Binder Design Against a Corynebacterium MoaB/Mog Domain-Containing Protein

Target sequence: MPQRKAQIIVSSDRILSGEKPNRAGEKAVEILRTHDIDVAPPSIVPEGYTPVDDALRTAVDTGTDIVVVIGGTGIGAANLTPEVTERYIKARLYGLETQVLLRGLESSPKAGLSRGIIGMTDHGGGSLIINCASSTGAVADALGVIAPLLADVFRSRGE

Starting minibinder sequence: GREAILRFLAENVEQLVELLSPETPAEAIEEDLGDIAFEGLEMLEAENGPLSAAERFAAGEELLDIAREMFREVRRARQ

The two are predicted to dock like this:
């Protein structure tokens, strides 16, 4: 059976410029690879609606099974990842969002400030899109919940 | 333990220096300190094995306080 494919998109001006190491993206790659996922090199893009939308569209159009978008989930002016993601989602996974929130709250009350969306781009097909907050711990918390469930997600997708 | 904390301190001085830029907003400083604290948690779990949820929360808060104090010391040293 072919490996499932993932694309990590990191929306961060500071990581793009080299002012900050891409620890969160590297953590995402590490976790997904321990679950036998073929993870492409992370794509690092500016903050804002259009850079996230361009990267997300490319990943979805390429037929990527799992798309993780790191950053842009807060309430700041350029934090528009959920708004971009929402346009792609036909089957939103509110239960997984809740599981991720509950896990994040064990680490920090700040987990409640994230507006991240998790869902499928289609019914019976499509890509799983996961929004993660930008901290490395938030990525570890979210993917620690989601990655063990990926087999079930793909079974529910119709496989 | 103390050995994990000392390794944590030594490994993160360069990142703390990067936060001294006057353009860095306060929320970015706090997030970066949180990332440093998370690395400390990973070092503790590598040394001692997995922590319970309560233990991880308590250690994470302590490591964040240590990271905040390290940042203040680096700032003082660069004045």
């Amino acid at each position: 059976m072919p490996q499932r494919k993932a694309q990590i998109i990191v929306s961060s001006d500071r990581i793009l410029s080299g002012e900050k190491p891409n620890r969160a993206g590297e953590k995402a790659v590490e976790i997904l690879r321990t679950h036998d996922i073929d993870v492409a090199p992370p794509s690092i893009v500016p903050e804002g609606y259009t850079p996230v939308d361009d990267a997300l569209r490319t990943a979805v159009d390429t037929g990527t099974d799992i798309v993780v978008v790191i950053g842009g989930t807060g309430i700041g002016a350029a934090n528009l990842t959920p708004e971009v993601t929402e346009r792609y989602i036909k089957a939103r996974l509110y239960g997984l969002e809740t599981q991720v929130l509950l896990r994040g709250l064990e680490s920090s009350p700040k987990a409640g400030l994230s507006r991240g969306i998790i869902g499928m781009t289609d019914h019976g097909g499509g890509s799983l899109i996961i929004n993660c907050a930008s901290s490395t711990g938030a990525v570890a918390d979210a993917l620690g919940v989601i990655a063990p469930l990926l087999a079930d997600v793909f079974r529910s997708r119709g496989e | 333990g103390r050995e994990a904390i000392l390794r944590f301190l030594a490994e993160n001085v360069e990142q703390l220096v990067e936060l001294l830029s006057p353009e860095t907003p306060a929320e970015a400083i706090e997030e970066d300190l949180g990332d440093i604290a998370f690395e400390g948690l990973e070092m503790l779990e590598a040394e001692n094995g997995p922590l319970s949820a309560a233990e991880r929360f308590a250690a994470g808060e302590e490591l964040l306080d240590i990271a905040r104090e390290m940042f203040r010391e680096v700032r003082r040293a660069r004045q």

All structures and binding effects described here are predicted by computation, not measured in a laboratory.

1. The starting binder is the first reference, the design to beat. Its Leu20, in a loop, and Gly40, in helix 2, make no lasting target contact. Would Leu20 to Thr with Gly40 to Ala mature affinity? Prediction: Yes, affinity improves, and this variant becomes the reference. Neither new residue engages the target, and binder Gln15, Glu30 and Glu31 lose contacts with target Arg23, Lys110 and Ser134, respectively. The contacts do not explain the gain.

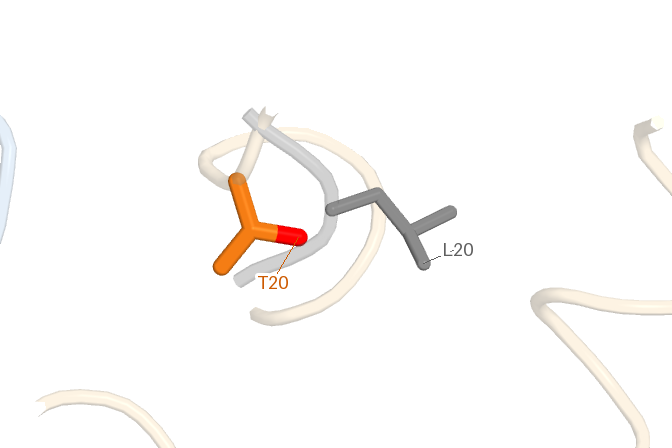
Leu20 to Thr, with the old side chain gray and the new one orange; target residues, blue in close-ups, are too distant to appear. Throughout, dashed lines are the polar contacts of just the one model drawn; only those that persist from model to model count as bonds in the text.

2. Binder Thr20 has no steady partner on the target. How does Thr20 to Val affect binding strength? Prediction: Binding strength increases, and Val20 is carried forward. Valine also lacks a steady partner, but binder Glu31 gains packing against target Ser135, so the benefit may be indirect.

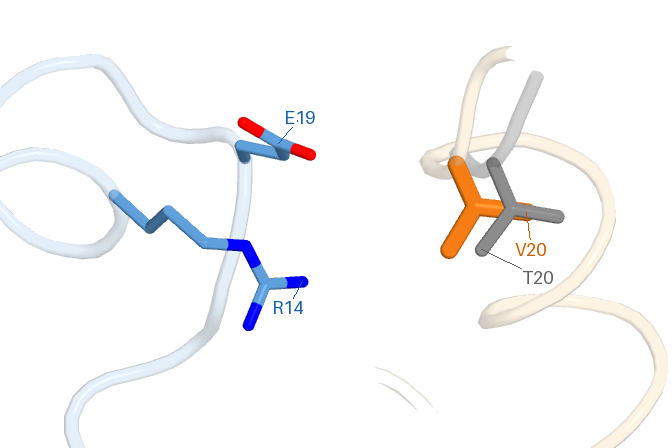
Thr20 to Val, with target Arg14 and Glu19.

3. Phe8 and Glu18, in binder helix 1, form no persistent target contacts. Does Phe8 to His with Glu18 to Pro give better affinity than the reference? Prediction: Yes, better affinity, making this the new reference. Neither replacement engages the target, and binder Asp32 stops packing against target Lys20. Proline restricts the backbone and might reshape the helix end, but the cause is unclear.

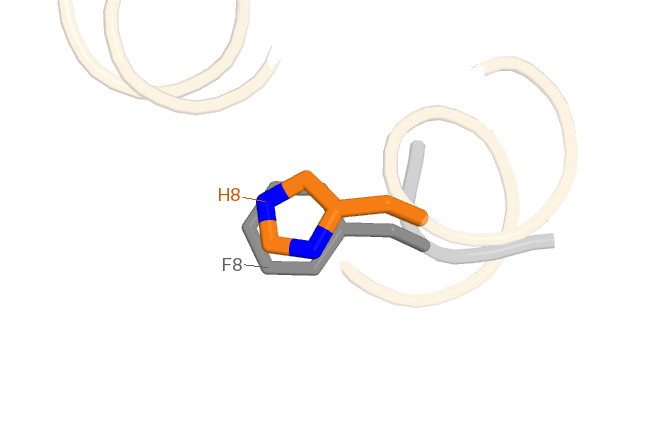
Phe8 to His, with no target residue close enough to draw.

4. In binder helix 2, Glu31 forms a salt bridge with target Lys20, hydrogen-bonds to Ser134 and packs against Ser134 and Ser135. Binder Glu42 pairs with target Lys27. Would Glu31 to Gln with Glu42 to Trp mature affinity? Prediction: No, affinity erodes. Gln31 keeps only the hydrogen bond. Trp42 packs against target Lys27 and Ile31 and hydrogen-bonds to target Glu30, while binder Glu39 switches its salt bridge from target Arg23 to Lys27. The new contacts apparently cannot repay the lost charges.

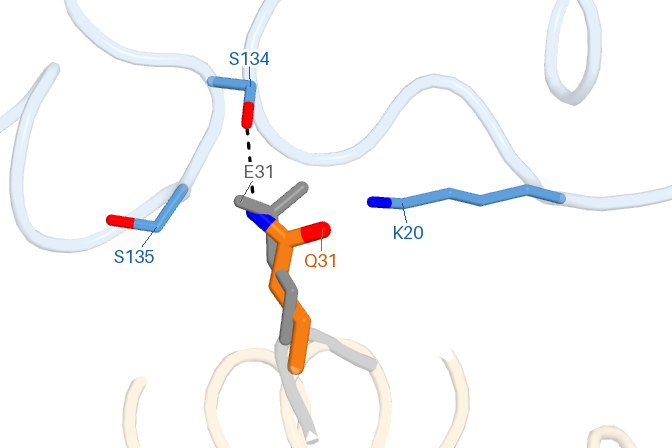
Glu31 to Gln, with target Lys20, Ser134 and Ser135.

5. Binder Leu19, in helix 1, grazes target Glu19. Binder Asp35, in helix 2, pairs with target Lys20 and hydrogen-bonds to the side chain and backbone of Thr136. What do Leu19 to Asn and Asp35 to Asn do to binding strength? Prediction: It decreases sharply. Asn19 still grazes the target, and binder Glu39 gains packing against target Arg23. Asn35 retains the hydrogen bonds but loses the salt bridge, suggesting that charge matters, although removing leucine could also unsettle the fold.

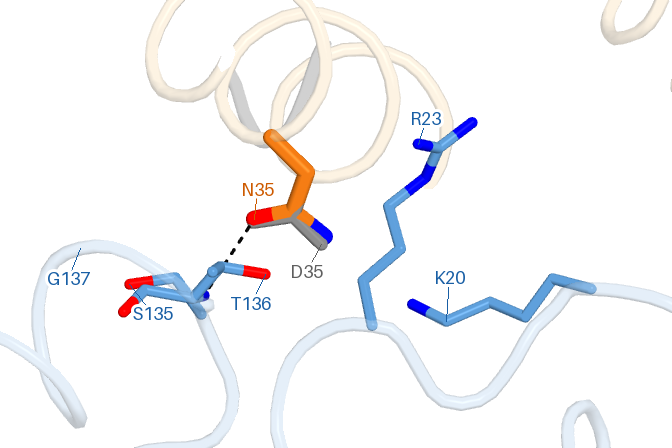
Asp35 to Asn, with target Lys20, Arg23 and Ser135 through Gly137.

6. Binder Asn12, in helix 1, hydrogen-bonds to target Arg23, and binder Ala28, in helix 2, rests against target Arg14. Does Asn12 to Leu with Ala28 to Leu improve on the reference? Prediction: No, poorer affinity. Leu12 cannot make that hydrogen bond and only brushes Arg23. Leu28 still meets Arg14, but binder Glu31 stops packing against target Ser134 and Ser135, perhaps because the added bulk shifts the helix.

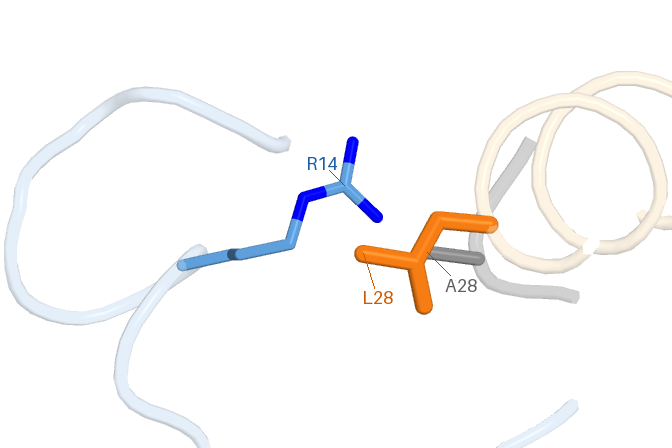
Ala28 to Leu, with target Arg14.

7. Binder Glu42 forms a salt bridge with target Lys27. Would Glu42 to Arg be an affinity-maturing change? Prediction: No, affinity erodes severely. Arg42 places a positive charge beside Lys27. Repulsion in place of attraction probably outweighs a new hydrogen bond from binder Glu31 to the backbone of target Ser135.

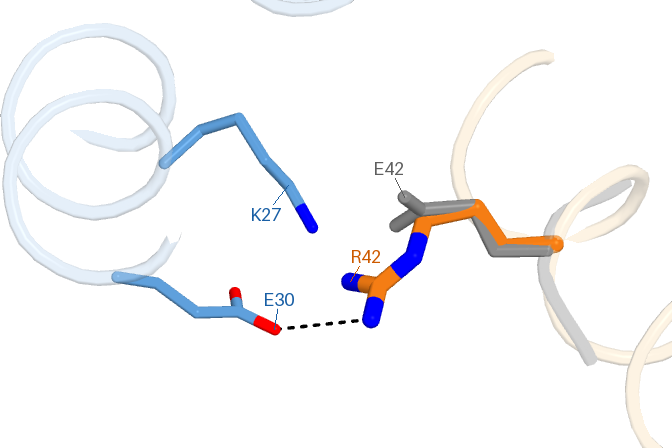
Glu42 to Arg, with target Lys27 and Glu30.

8. Binder Ala28 lies against target Arg14, while binder Glu31 links target Lys20, Ser134 and Ser135. What is the impact of Ala28 to Asn with Glu31 to Ser? Prediction: Binding strength decreases. Asn28 preserves the Arg14 contact, but Ser31 merely skims Lys20. Serine likely lacks the reach and charge to replace glutamate, though Asn28 may contribute to the loss.

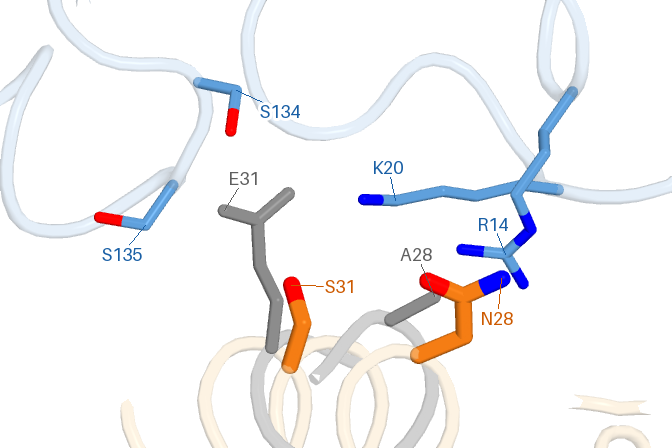
Glu31 to Ser and Ala28 to Asn, with target Arg14, Lys20, Ser134 and Ser135.

9. Binder Asp35 holds target Lys20 and Thr136. A turn further along helix 2, Phe38 covers target Thr136, Gly137 and Ala140. Does Asp35 to Glu with Phe38 to Lys give better affinity than the reference? Prediction: No, far poorer affinity. The binder has no reliable modelled placement. Glutamate may be too long for aspartate's bonds, and lysine may suit the largely nonpolar patch poorly; their effects cannot be separated.

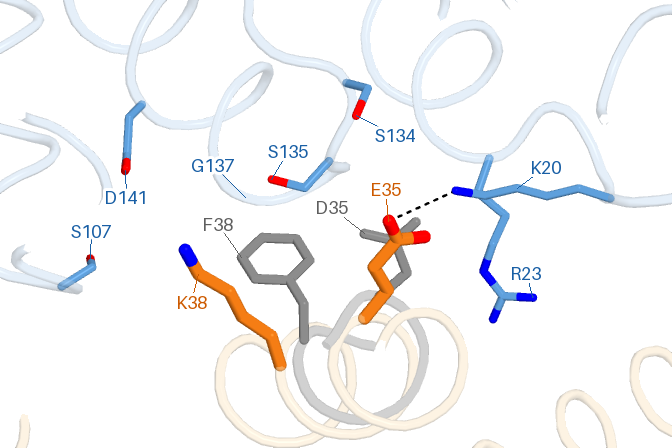
Asp35 to Glu and Phe38 to Lys, with target residues including Lys20, Arg23, Gly137 and Asp141.

10. Binder Gln15, in helix 1, and Ala40, in helix 2, have no steady target partners. Would Gln15 to Glu with Ala40 to Gly mature affinity? Prediction: No, affinity stays about flat, and the reference stands. Neither new residue engages the target. This hints that Ala40 adds little, unless the mutations offset each other.

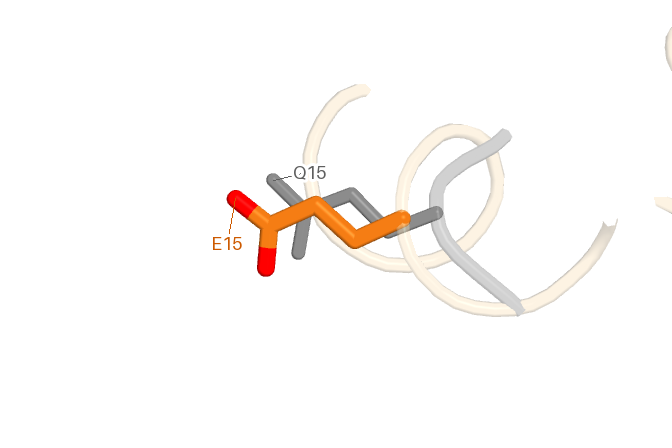
Gln15 to Glu, with no target residue close enough to draw.

11. Binder Phe38 packs against target Thr136, Gly137 and Ala140, and binder Glu42 pairs with target Lys27. How do Phe38 to Tyr and Glu42 to Gly affect binding strength? Prediction: It decreases. Tyr38 keeps Thr136 and Gly137 but loses Ala140, while Gly42 gives up the salt bridge. Either loss could be responsible, and glycine may also loosen the helix.

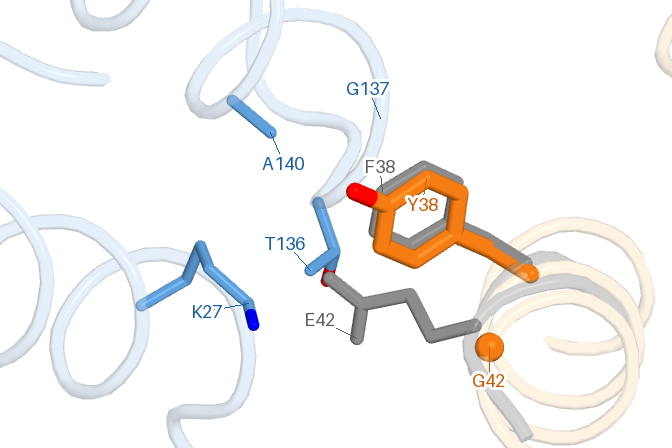
Phe38 to Tyr and Glu42 to Gly, with target Lys27, Thr136, Gly137 and Ala140.

12. Asp32, in binder helix 2, forms salt bridges with target Arg14 and Lys20. Does Asp32 to Lys improve on the reference? Prediction: No, much poorer affinity. The modelled binding position becomes uncertain, probably because lysine brings a positive charge to a site that is already positive.

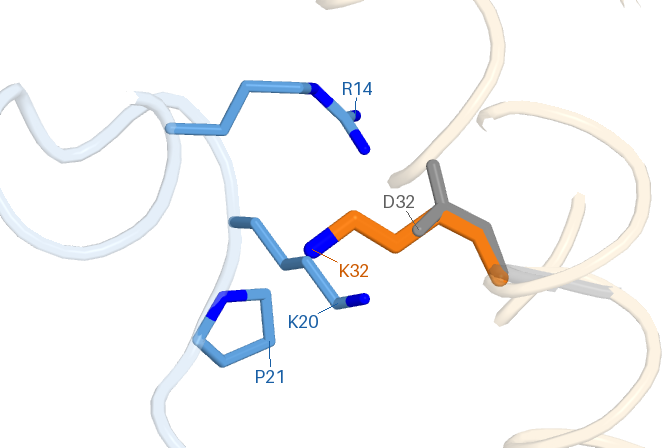
Asp32 to Lys, laid onto the reference's pose, with target Arg14, Lys20 and Pro21.

13. Binder Asp35 joins target Lys20 through charge and Thr136 through hydrogen bonds. Would Asp35 to His mature affinity? Prediction: No, affinity erodes steeply. No dependable bound arrangement emerges. Histidine is bulkier and lacks the negative charge. Together with the Asn and Glu variants, this suggests that the site needs both aspartate's charge and its short reach.

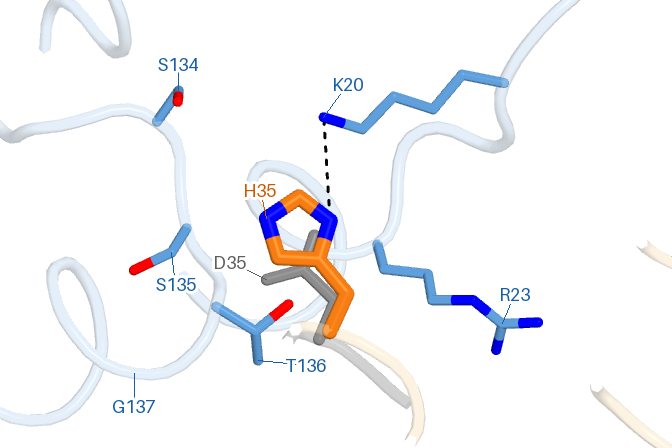
Asp35 to His, with target Lys20, Arg23 and Ser134 through Gly137.

14. In binder helix 3, Ala53 lightly touches target Glu106, and Phe57 packs against target Ser107. What do Ala53 to Ile and Phe57 to Leu do to binding strength? Prediction: It decreases greatly. Neither replacement keeps a steady target contact. Leucine may fail to reproduce the ring's broad surface, or branched isoleucine may disturb the helix's fit.

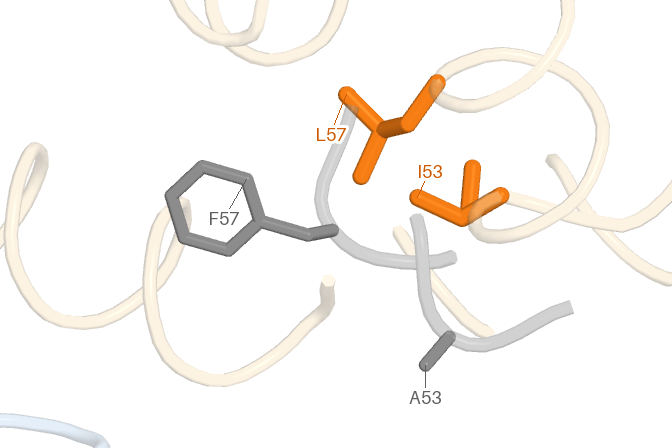
Phe57 to Leu and Ala53 to Ile, with the old binder laid onto the new pose and no target residue close enough to draw.

15. Binder Glu31 and Asp32 both pair with target Lys20; Glu31 also meets Ser134 and Ser135, and Asp32 meets Arg14. Does Glu31 to Gln with Asp32 to Pro give better affinity than the reference? Prediction: No, far poorer affinity. The binder cannot be placed with confidence. Neutralizing these neighbors likely removes an anchor, and proline may also distort helix 2.

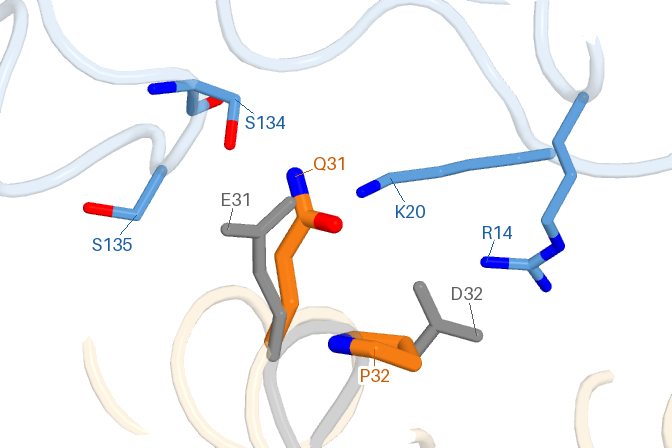
Glu31 to Gln and Asp32 to Pro, laid onto the reference's pose, with target Arg14, Lys20, Ser134 and Ser135.

16. Binder Asp32 bridges target Arg14 and Lys20, while binder Ala53 grazes target Glu106. Would Asp32 to Ser with Ala53 to Asn mature affinity? Prediction: No, affinity erodes markedly. Ser32 only brushes Lys20. Asn53 packs against Glu106, but binder Glu31 and Phe57 stop packing against target Ser135 and Ser107, respectively. Lost charge at position 32 fits the Lys and Pro results, though Asn53 may share responsibility.

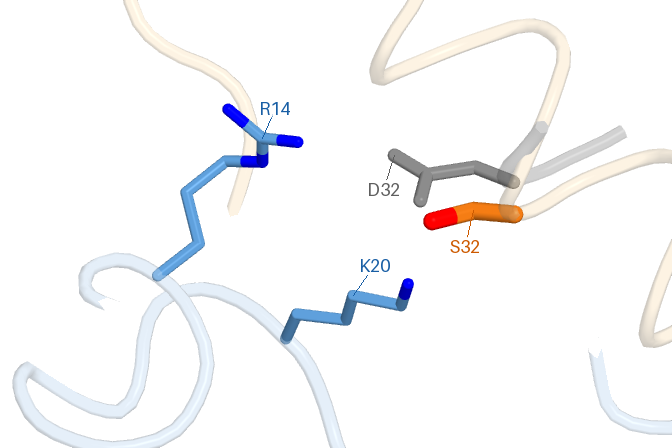
Asp32 to Ser, with target Arg14 and Lys20.

17. Val74, in binder helix 3, makes no lasting target contact. How does Val74 to Ala affect binding strength? Prediction: It is essentially unaffected, and the reference is kept. Alanine also stays clear of the target, which probably explains the tolerance.

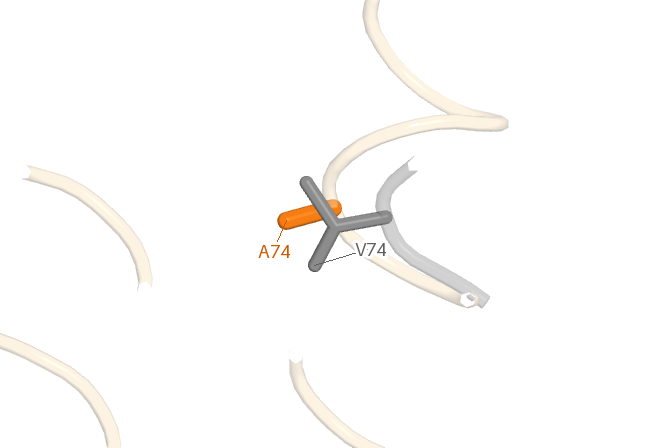
Val74 to Ala, with no target residue close enough to draw.

The best design is variant 3, carrying Phe8 to His, Glu18 to Pro, Leu20 to Val and Gly40 to Ala. It has a confidently modelled interface and is predicted to bind far better than the starting binder.

Final sequence: GREAILRHLAENVEQLVPLVSPETPAEAIEEDLGDIAFEALEMLEAENGPLSAAERFAAGEELLDIAREMFREVRRARQ

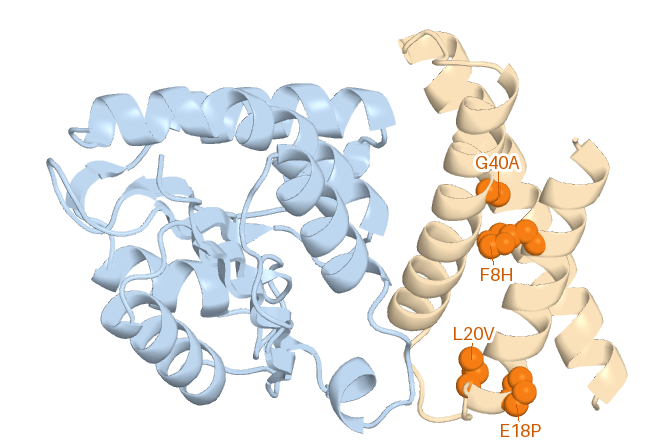
The final complex, with the target pale blue, the binder pale orange and side chains that differ from the start as orange spheres.

The predictions favor an acidic face on binder helix 2: Glu31 for target Lys20, Ser134 and Ser135; Asp32 for Arg14 and Lys20; Asp35 for Lys20 and Thr136; and Glu42 for Lys27. Single mutations support positions 32, 35 and 42 most directly. Binder Glu39 also pairs with target Arg23, but is never varied.

Paired mutations give less certain support for the binder's aromatic Phe38 over target Thr136, Gly137 and Ala140, aromatic Phe57 against Ser107, polar Asn12 beside Arg23, and small alanines at binder positions 28 and 53. Binder Arg56 remains near the like-charged target Arg103, and no variant tests that pairing.

The predicted gains all come from positions without steady target contacts, with only Val20 tested alone. The predictions therefore favor tuning the surrounding scaffold while preserving the interface, and they argue against neutralizing or reversing its acidic side chains, lengthening Asp35 or replacing its phenylalanines.